# Reading a nanobody interface on HUB1

A valine on the helix of HUB1, a ubiquitin-like modifier from budding yeasts (Saccharomycetales), offers a nonpolar foothold in a site that also includes lysines and aspartates. The nanobody variants below are modelled against this surface. Every structure and outcome here is computed, and none comes from a binding measurement.

Target sequence: MIEVLVNDRLGKKIRVKCLEDDTVGDFKKVLSVQLGMQPSKIVLQKGGSVLKDHITLYDYEVHDNTNLELYYS

Starting nanobody: EVQLVESGGGVVQPGGSLRLSCAASGFTLDPYRLYWYRQAAGIERELIAAIGLHGLIGYVDSVKGRFTISRDNSENTMYLQMNSLRAEDTGLYYCATLSILRRGDRTSYWGQGTLVTVSS

The predicted pose of the binder on its target:
């Protein structure tokens, strides 16, 4: 189990507990209920690259305390 | 074979309550993440609540404070207690699980849905 830091446009960090084997899509669903919104309304980036739903966090080298950028779509 | 079966839908008046059940077979609900979705006629299916891994419980804003998700591992069943129902809650309610396989394989399992009608 890891904790990922999600940074929004307002500089707020959101901490999300997940598994490295989760897909980005699964992670978005967990994040979206923490935000109170639909997964289709959010986009995640790492290092400026948009993360695709079907790829795992591990394959994107997302580990404990990794930072991701949250954008609204 | 993985199966999810919803039940408990019906016709209720505004302000009423219903308790939906999602019975699972072919896997144990704990520790998997489980979701409730709903779909009104003519619109896309929307996520409303989640339960699972490491004490996850969450709701979208439209149901927060009115709906309560829970799980009974001895019955292998997830529940959605719906209170203070409104006309906009009318729709077909689905339970779902995602990513039971842990190698990046994104397999979704869905029930057939249970109909909730909120009418005066």

Numbering runs sequentially along each chain and follows no antibody scheme. At the start, nanobody Leu47 and Ala50 rest against that valine, target Val33. Mutations are always in the nanobody, and each variant is built on and compared with the incumbent, the best design so far.

## Variant 1: R33Y/L101S

Arg33 in CDR1 forms a salt bridge with target Asp22 and touches target Val30, while Leu101 in CDR3 has no stable contact. What follows when they become tyrosine and serine?

Result: The variant scores above the start and becomes the incumbent. Tyr33 hydrogen-bonds to target Asp22 and lies against both former partners, while Ser101 makes no lasting contact. The ring may suit this partly polar, partly nonpolar patch, though neither mutation is tested alone.

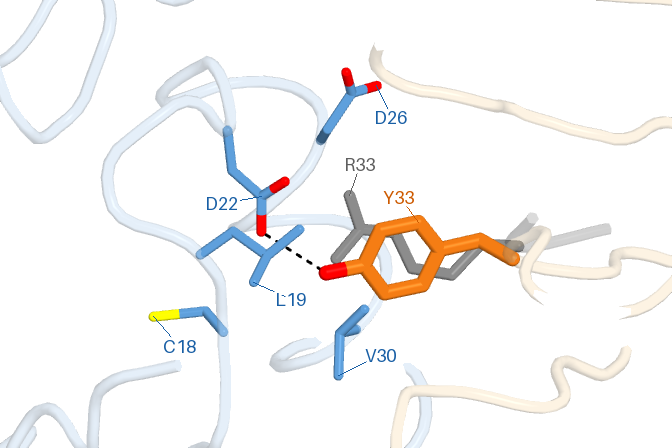
R33Y near target Leu19, Asp22 and Val30, with the old side chain gray, the new one orange and target residues blue. Throughout, dashed lines are the polar contacts of just the one model drawn; the discussion ignores those that don't recur across predictions.

## Variant 2: H54E

His54 in CDR2 rests against target Met1. How does glutamate compare?

Result: H54E is computed to be strongly favorable and is carried forward. Glu54 keeps the methionine contact and adds a salt bridge to target Lys17. Pairing with that positive charge probably explains the gain.

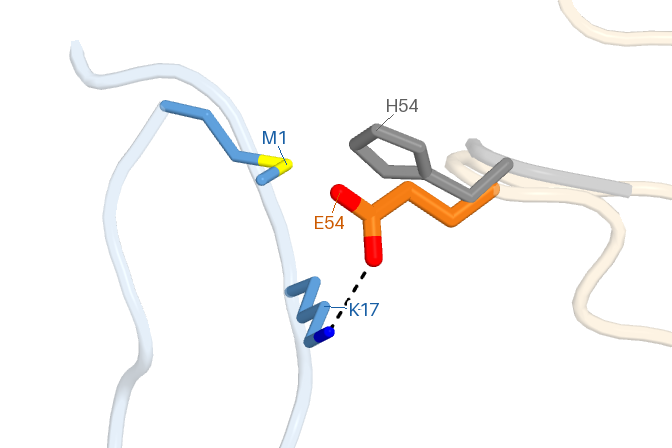
H54E beside target Met1 and Lys17.

## Variant 3: I100D

Ile100 in CDR3 leans on target Leu19. What does aspartate do here?

Result: It scores below the incumbent and is dropped. Asp100 holds no stable contact, presumably because a short, charged side chain is a poor partner for leucine.

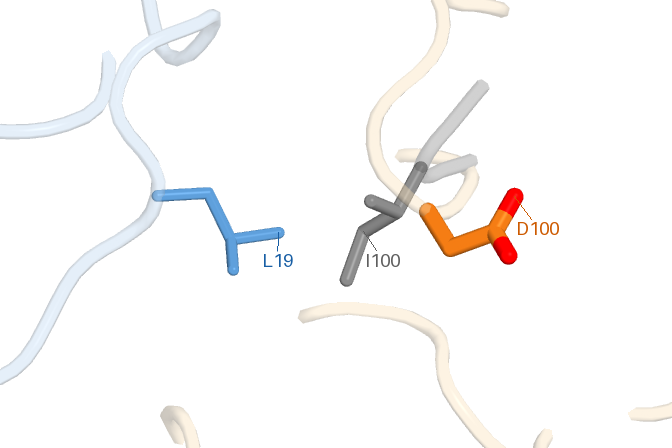
I100D with target Leu19.

## Variant 4: G58S

Gly58 in CDR2 only grazes target Val33. What is the effect of serine?

Result: The mutation is computed to be strongly unfavorable and is set aside. The nanobody can no longer be placed reliably on HUB1. There may be too little room for a side chain, or the backbone may need glycine's flexibility.

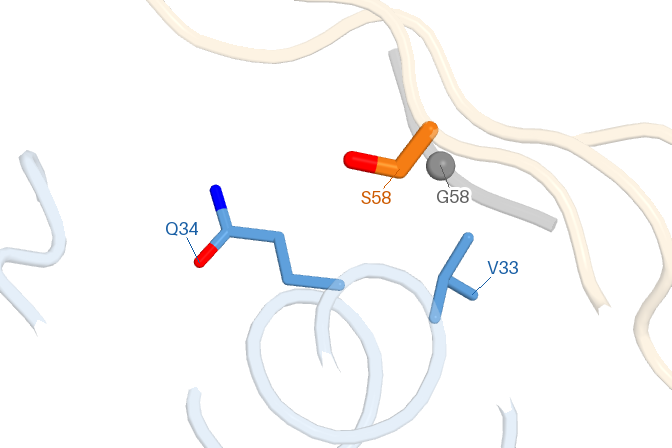
G58S with target Val33 and Gln34.

## Variant 5: I100L

How does the design respond when Ile100, which contacts target Leu19, becomes leucine?

Result: It scores about level with the incumbent, so isoleucine stays. Leu100 makes the same contact, suggesting that either nonpolar shape fits.

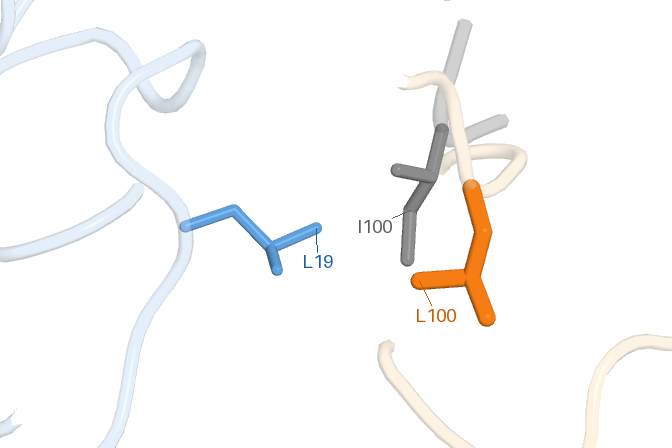
I100L with target Leu19.

## Variant 6: G52L

Gly52 in CDR2 has no consistent partner on HUB1. What happens with leucine in its place?

Result: G52L scores above the incumbent and is kept. Leu52 reaches target Val30, Val33 and Gln34, and nanobody Arg106 settles against target Asp22. The leucine likely fills unused space along the helix.

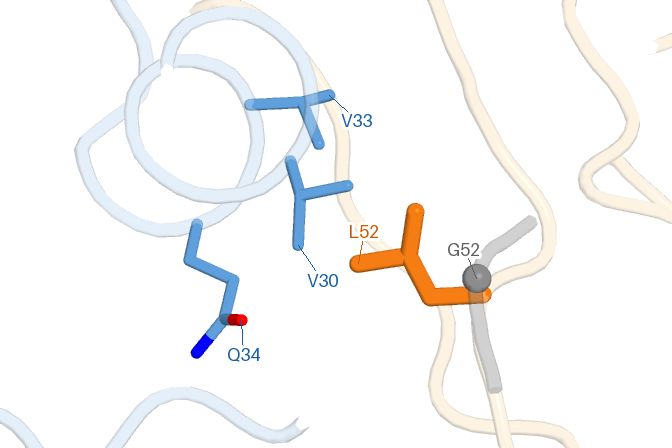
G52L with target Val30, Val33 and Gln34.

## Variant 7: Y59W/R103N

Tyr59 in CDR2 brushes target Val33 and Gly36. Arg103 in CDR3 touches target Asp21 and Tyr58, with a backbone hydrogen bond to the aspartate. How do tryptophan and asparagine fare?

Result: The pair is computed to be unfavorable and is discarded. Trp59 forms a backbone-to-backbone hydrogen bond with target Val33, but Asn103 is disengaged and nanobody Ile100 leaves target Leu19. The losses may outweigh the new bond, and either mutation could be responsible.

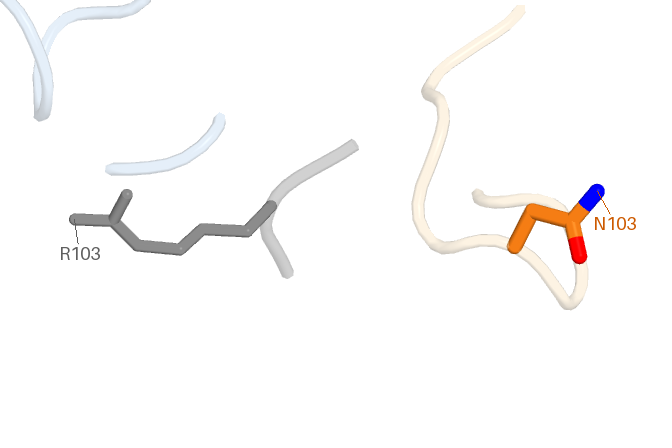
R103N, with the old binder laid onto the new pose and no target residue close enough to draw.

## Variant 8: R103F

What if Arg103, lying against target Asp21 and Tyr58, changes alone to phenylalanine?

Result: The change is computed to be roughly neutral and is not adopted. Phe103 merely skims target Asp21, so the arginine's contacts appear to contribute little.

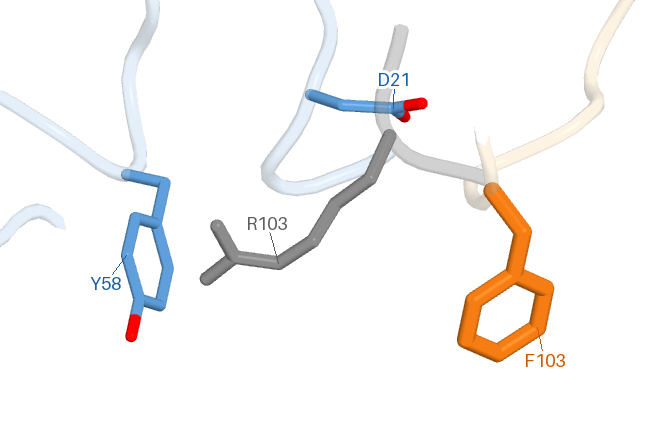
R103F with target Asp21 and Tyr58.

## Variant 9: R102L/R103L

In CDR3, Arg102 lightly touches target Asp21, while Arg103 contacts target Asp21 and Tyr58. What comes of making both leucine?

Result: The variant scores about even with the incumbent, which remains. Neither leucine engages HUB1 consistently, again suggesting that this stretch of the loop is peripheral.

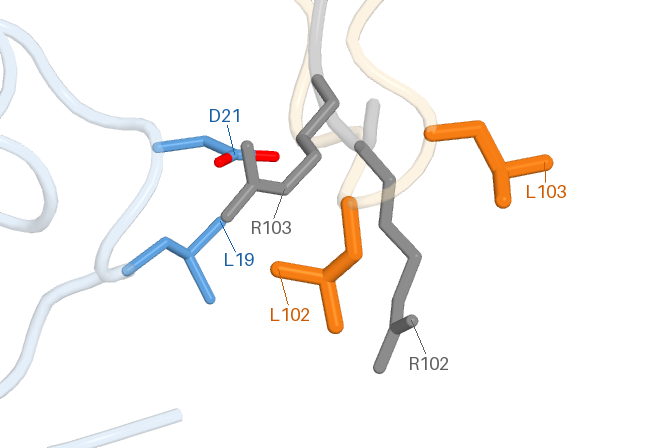
R102L/R103L with target Leu19 and Asp21, the old binder laid onto the new pose.

## Variant 10: Y33S/R106Y

Tyr33 hydrogen-bonds to target Asp22 and touches target Val30, and Arg106 in CDR3 forms a salt bridge with the same aspartate. How do serine and tyrosine, respectively, compare?

Result: They score far below the incumbent and are dropped. No dependable binding arrangement is predicted. Altering two partners of target Asp22 together is a plausible cause, but their shares cannot be separated.

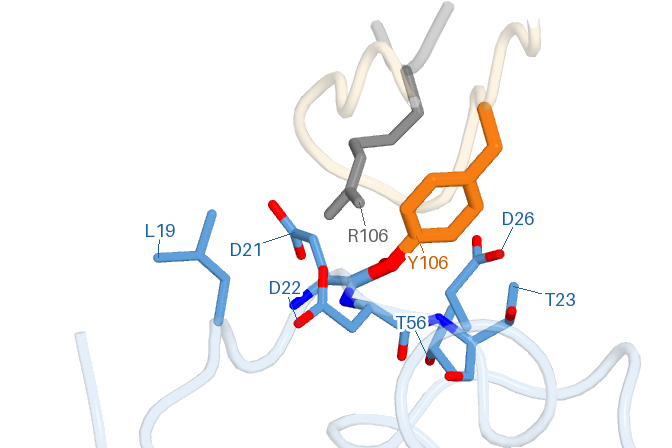
R106Y with nearby target residues, including Asp21, Asp22 and Asp26.

## Variant 11: Y33F/L53D

Tyr33 meets target Asp22 and Val30, while Leu53 in CDR2 nestles among target Met1, Lys17, Cys18 and Leu19. What do phenylalanine and aspartate do in their places?

Result: This combination is computed to be strongly unfavorable, leaving the incumbent in place. The nanobody's position becomes uncertain. Phenylalanine lacks the hydrogen-bonding hydroxyl, and aspartate brings charge to a largely nonpolar patch. Either or both could matter.

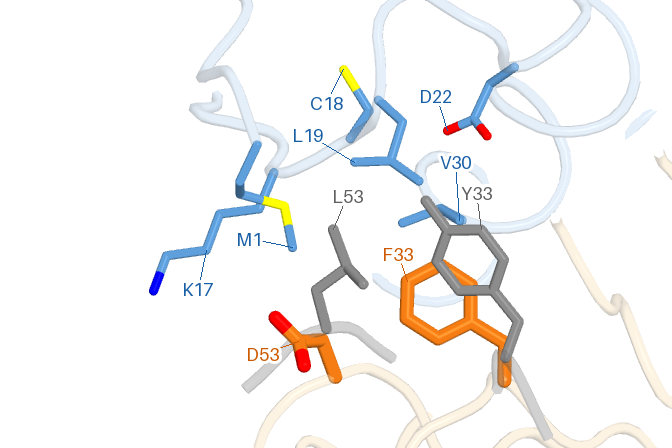
Y33F/L53D with target Met1, Lys17, Cys18, Leu19, Asp22 and Val30.

## Variant 12: Y33A

What happens when the only change is alanine for Tyr33, the partner of target Asp22 and Val30?

Result: Y33A scores far below the incumbent and is not kept. Ala33 has no stable contact, and nanobody Leu52, Ile100 and Arg106 lose their packing against target Val33, Leu19 and Asp22, respectively. The tyrosine seems to support the surrounding interface as well as its own contacts.

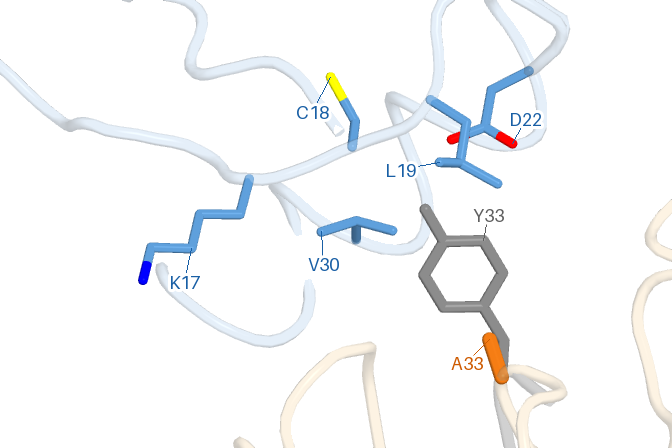
Y33A with nearby target residues, including Leu19, Asp22 and Val30.

## Variant 13: P31D/R103Y

Pro31 in CDR1 has no regular contact, whereas Arg103 touches target Asp21 and Tyr58. Where do aspartate and tyrosine leave the design?

Result: The pair is computed to be favorable, giving a new incumbent. Neither new residue steadily touches HUB1. Elsewhere, framework Tyr37 gains a hydrogen bond to target Lys29, while nanobody Arg106 loses packing against target Asp22. These contacts do not clearly explain the gain.

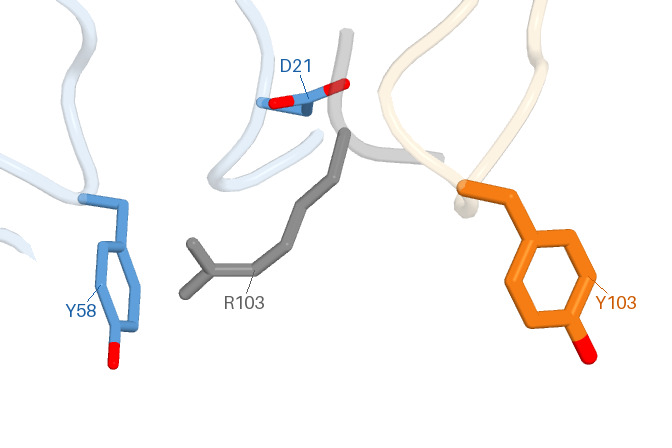
R103Y with target Asp21 and Tyr58.

## Variant 14: R102G

Arg102 now makes glancing contact with target Met1. What does removing its side chain do?

Result: The variant scores much like the incumbent, and arginine stays. Gly102 just brushes target Asp21, consistent with a position that adds little to the interface.

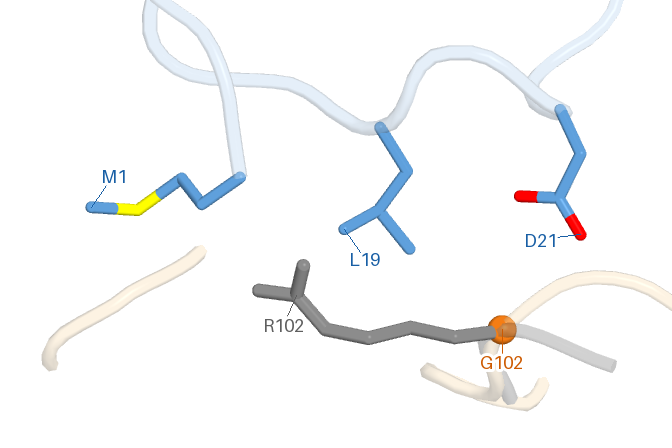
R102G with target Met1, Leu19 and Asp21.

## Variant 15: Y33K/I100V

Tyr33 sits against target Asp22 and Val30, and Ile100 against target Leu19. How do lysine and valine perform?

Result: Together they score far below the incumbent and are discarded. Lys33 forms salt bridges with target Asp22 and Asp26 and still touches target Val30. Val100 shifts to target Asp22, and the bond from nanobody Tyr37 to target Lys29 is among the contacts lost. The new charge pairs apparently cannot make up for the disturbed fit.

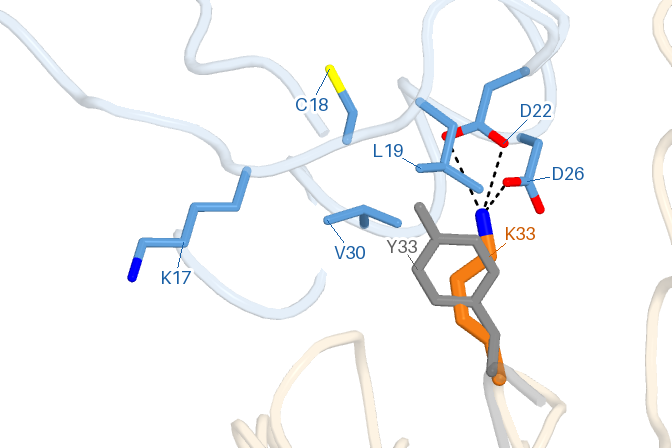
Y33K with nearby target residues, including Asp22, Asp26 and Val30.

## Variant 16: Y33L/L98N

Tyr33 engages target Asp22 and Val30, and Leu98 in CDR3 rests on target Asp26. What follows from leucine and asparagine, respectively?

Result: The mutations are computed to be unfavorable and are left behind. Asn98 hydrogen-bonds to target Asp26, but Leu33 only grazes target Val30, and nanobody Tyr37 and Leu53 let go of target Lys29 and Leu19. The added bond probably recovers less than is lost.

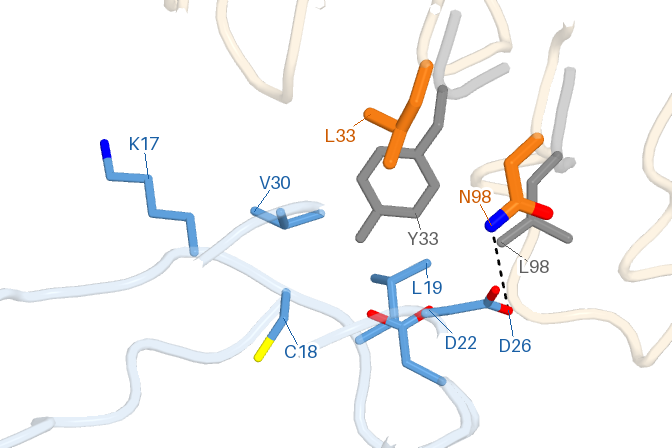
Y33L/L98N with nearby target residues, including Asp22, Asp26 and Val30.

## Variant 17: Y33N/G104Y

Tyr33 contacts target Asp22 and Val30, while Gly104 in CDR3 scarcely reaches target Asp21. What is the effect of asparagine at 33 and tyrosine at 104?

Result: The variant scores far below the incumbent and is not adopted. Asn33 keeps only a faint contact with target Val30, and Tyr104 finds no stable partner. Losing the ring at 33 is a likely cause, as with Y33A, although replacing the glycine may contribute.

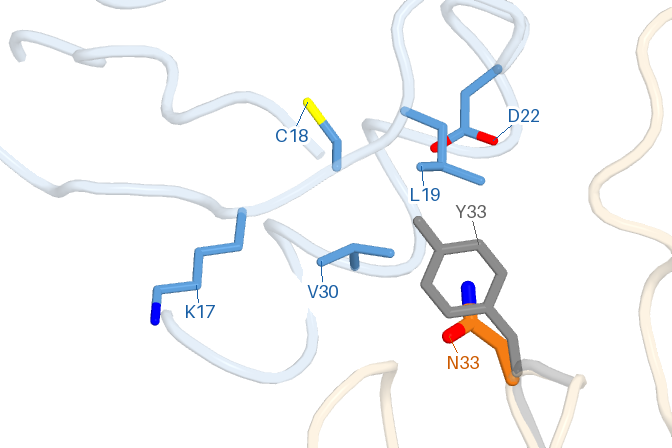
Y33N with nearby target residues, including Asp22 and Val30.

## What HUB1 wants from a binder

The best design overall is variant 13, which carries P31D/R33Y/G52L/H54E/L101S/R103Y. It scores far above the start, and its interface is predicted with confidence.

Final nanobody: EVQLVESGGGVVQPGGSLRLSCAASGFTLDDYYLYWYRQAAGIERELIAAILLEGLIGYVDSVKGRFTISRDNSENTMYLQMNSLRAEDTGLYYCATLSISRYGDRTSYWGQGTLVTVSS

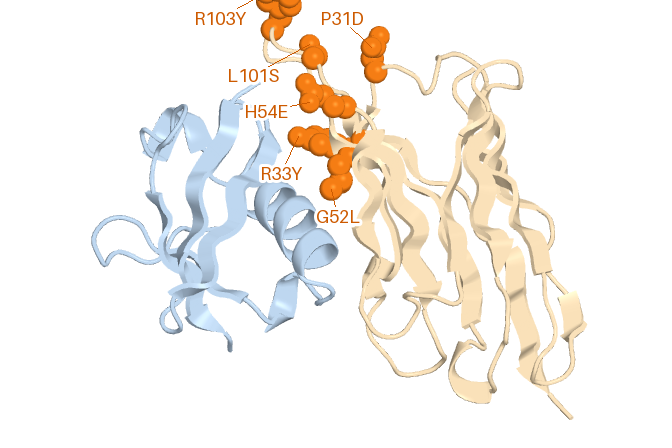
The final complex, with HUB1 pale blue, the nanobody pale orange and side chains that differ from the start as orange spheres.

The predictions favor tyrosine at nanobody position 33, where it both hydrogen-bonds to target Asp22 and covers target Val30, and glutamate at 54, opposite target Lys17. They also favor nonpolar side chains on two patches: Leu52 joins Leu47 and Ala50 around target Val33, while Leu53 and an isoleucine or leucine at 100 meet target Leu19. In the model, nanobody Tyr37, Asp61 and Arg106 add polar links to target Lys29, Gly36 and Asp22, respectively.

Nanobody positions 102 and 103 appear to tolerate varied side chains. The predictions argue against replacing Tyr33, putting aspartate at 100 or enlarging Gly58 even to serine. They also suggest that a new salt bridge or hydrogen bond helps most when the existing packing survives.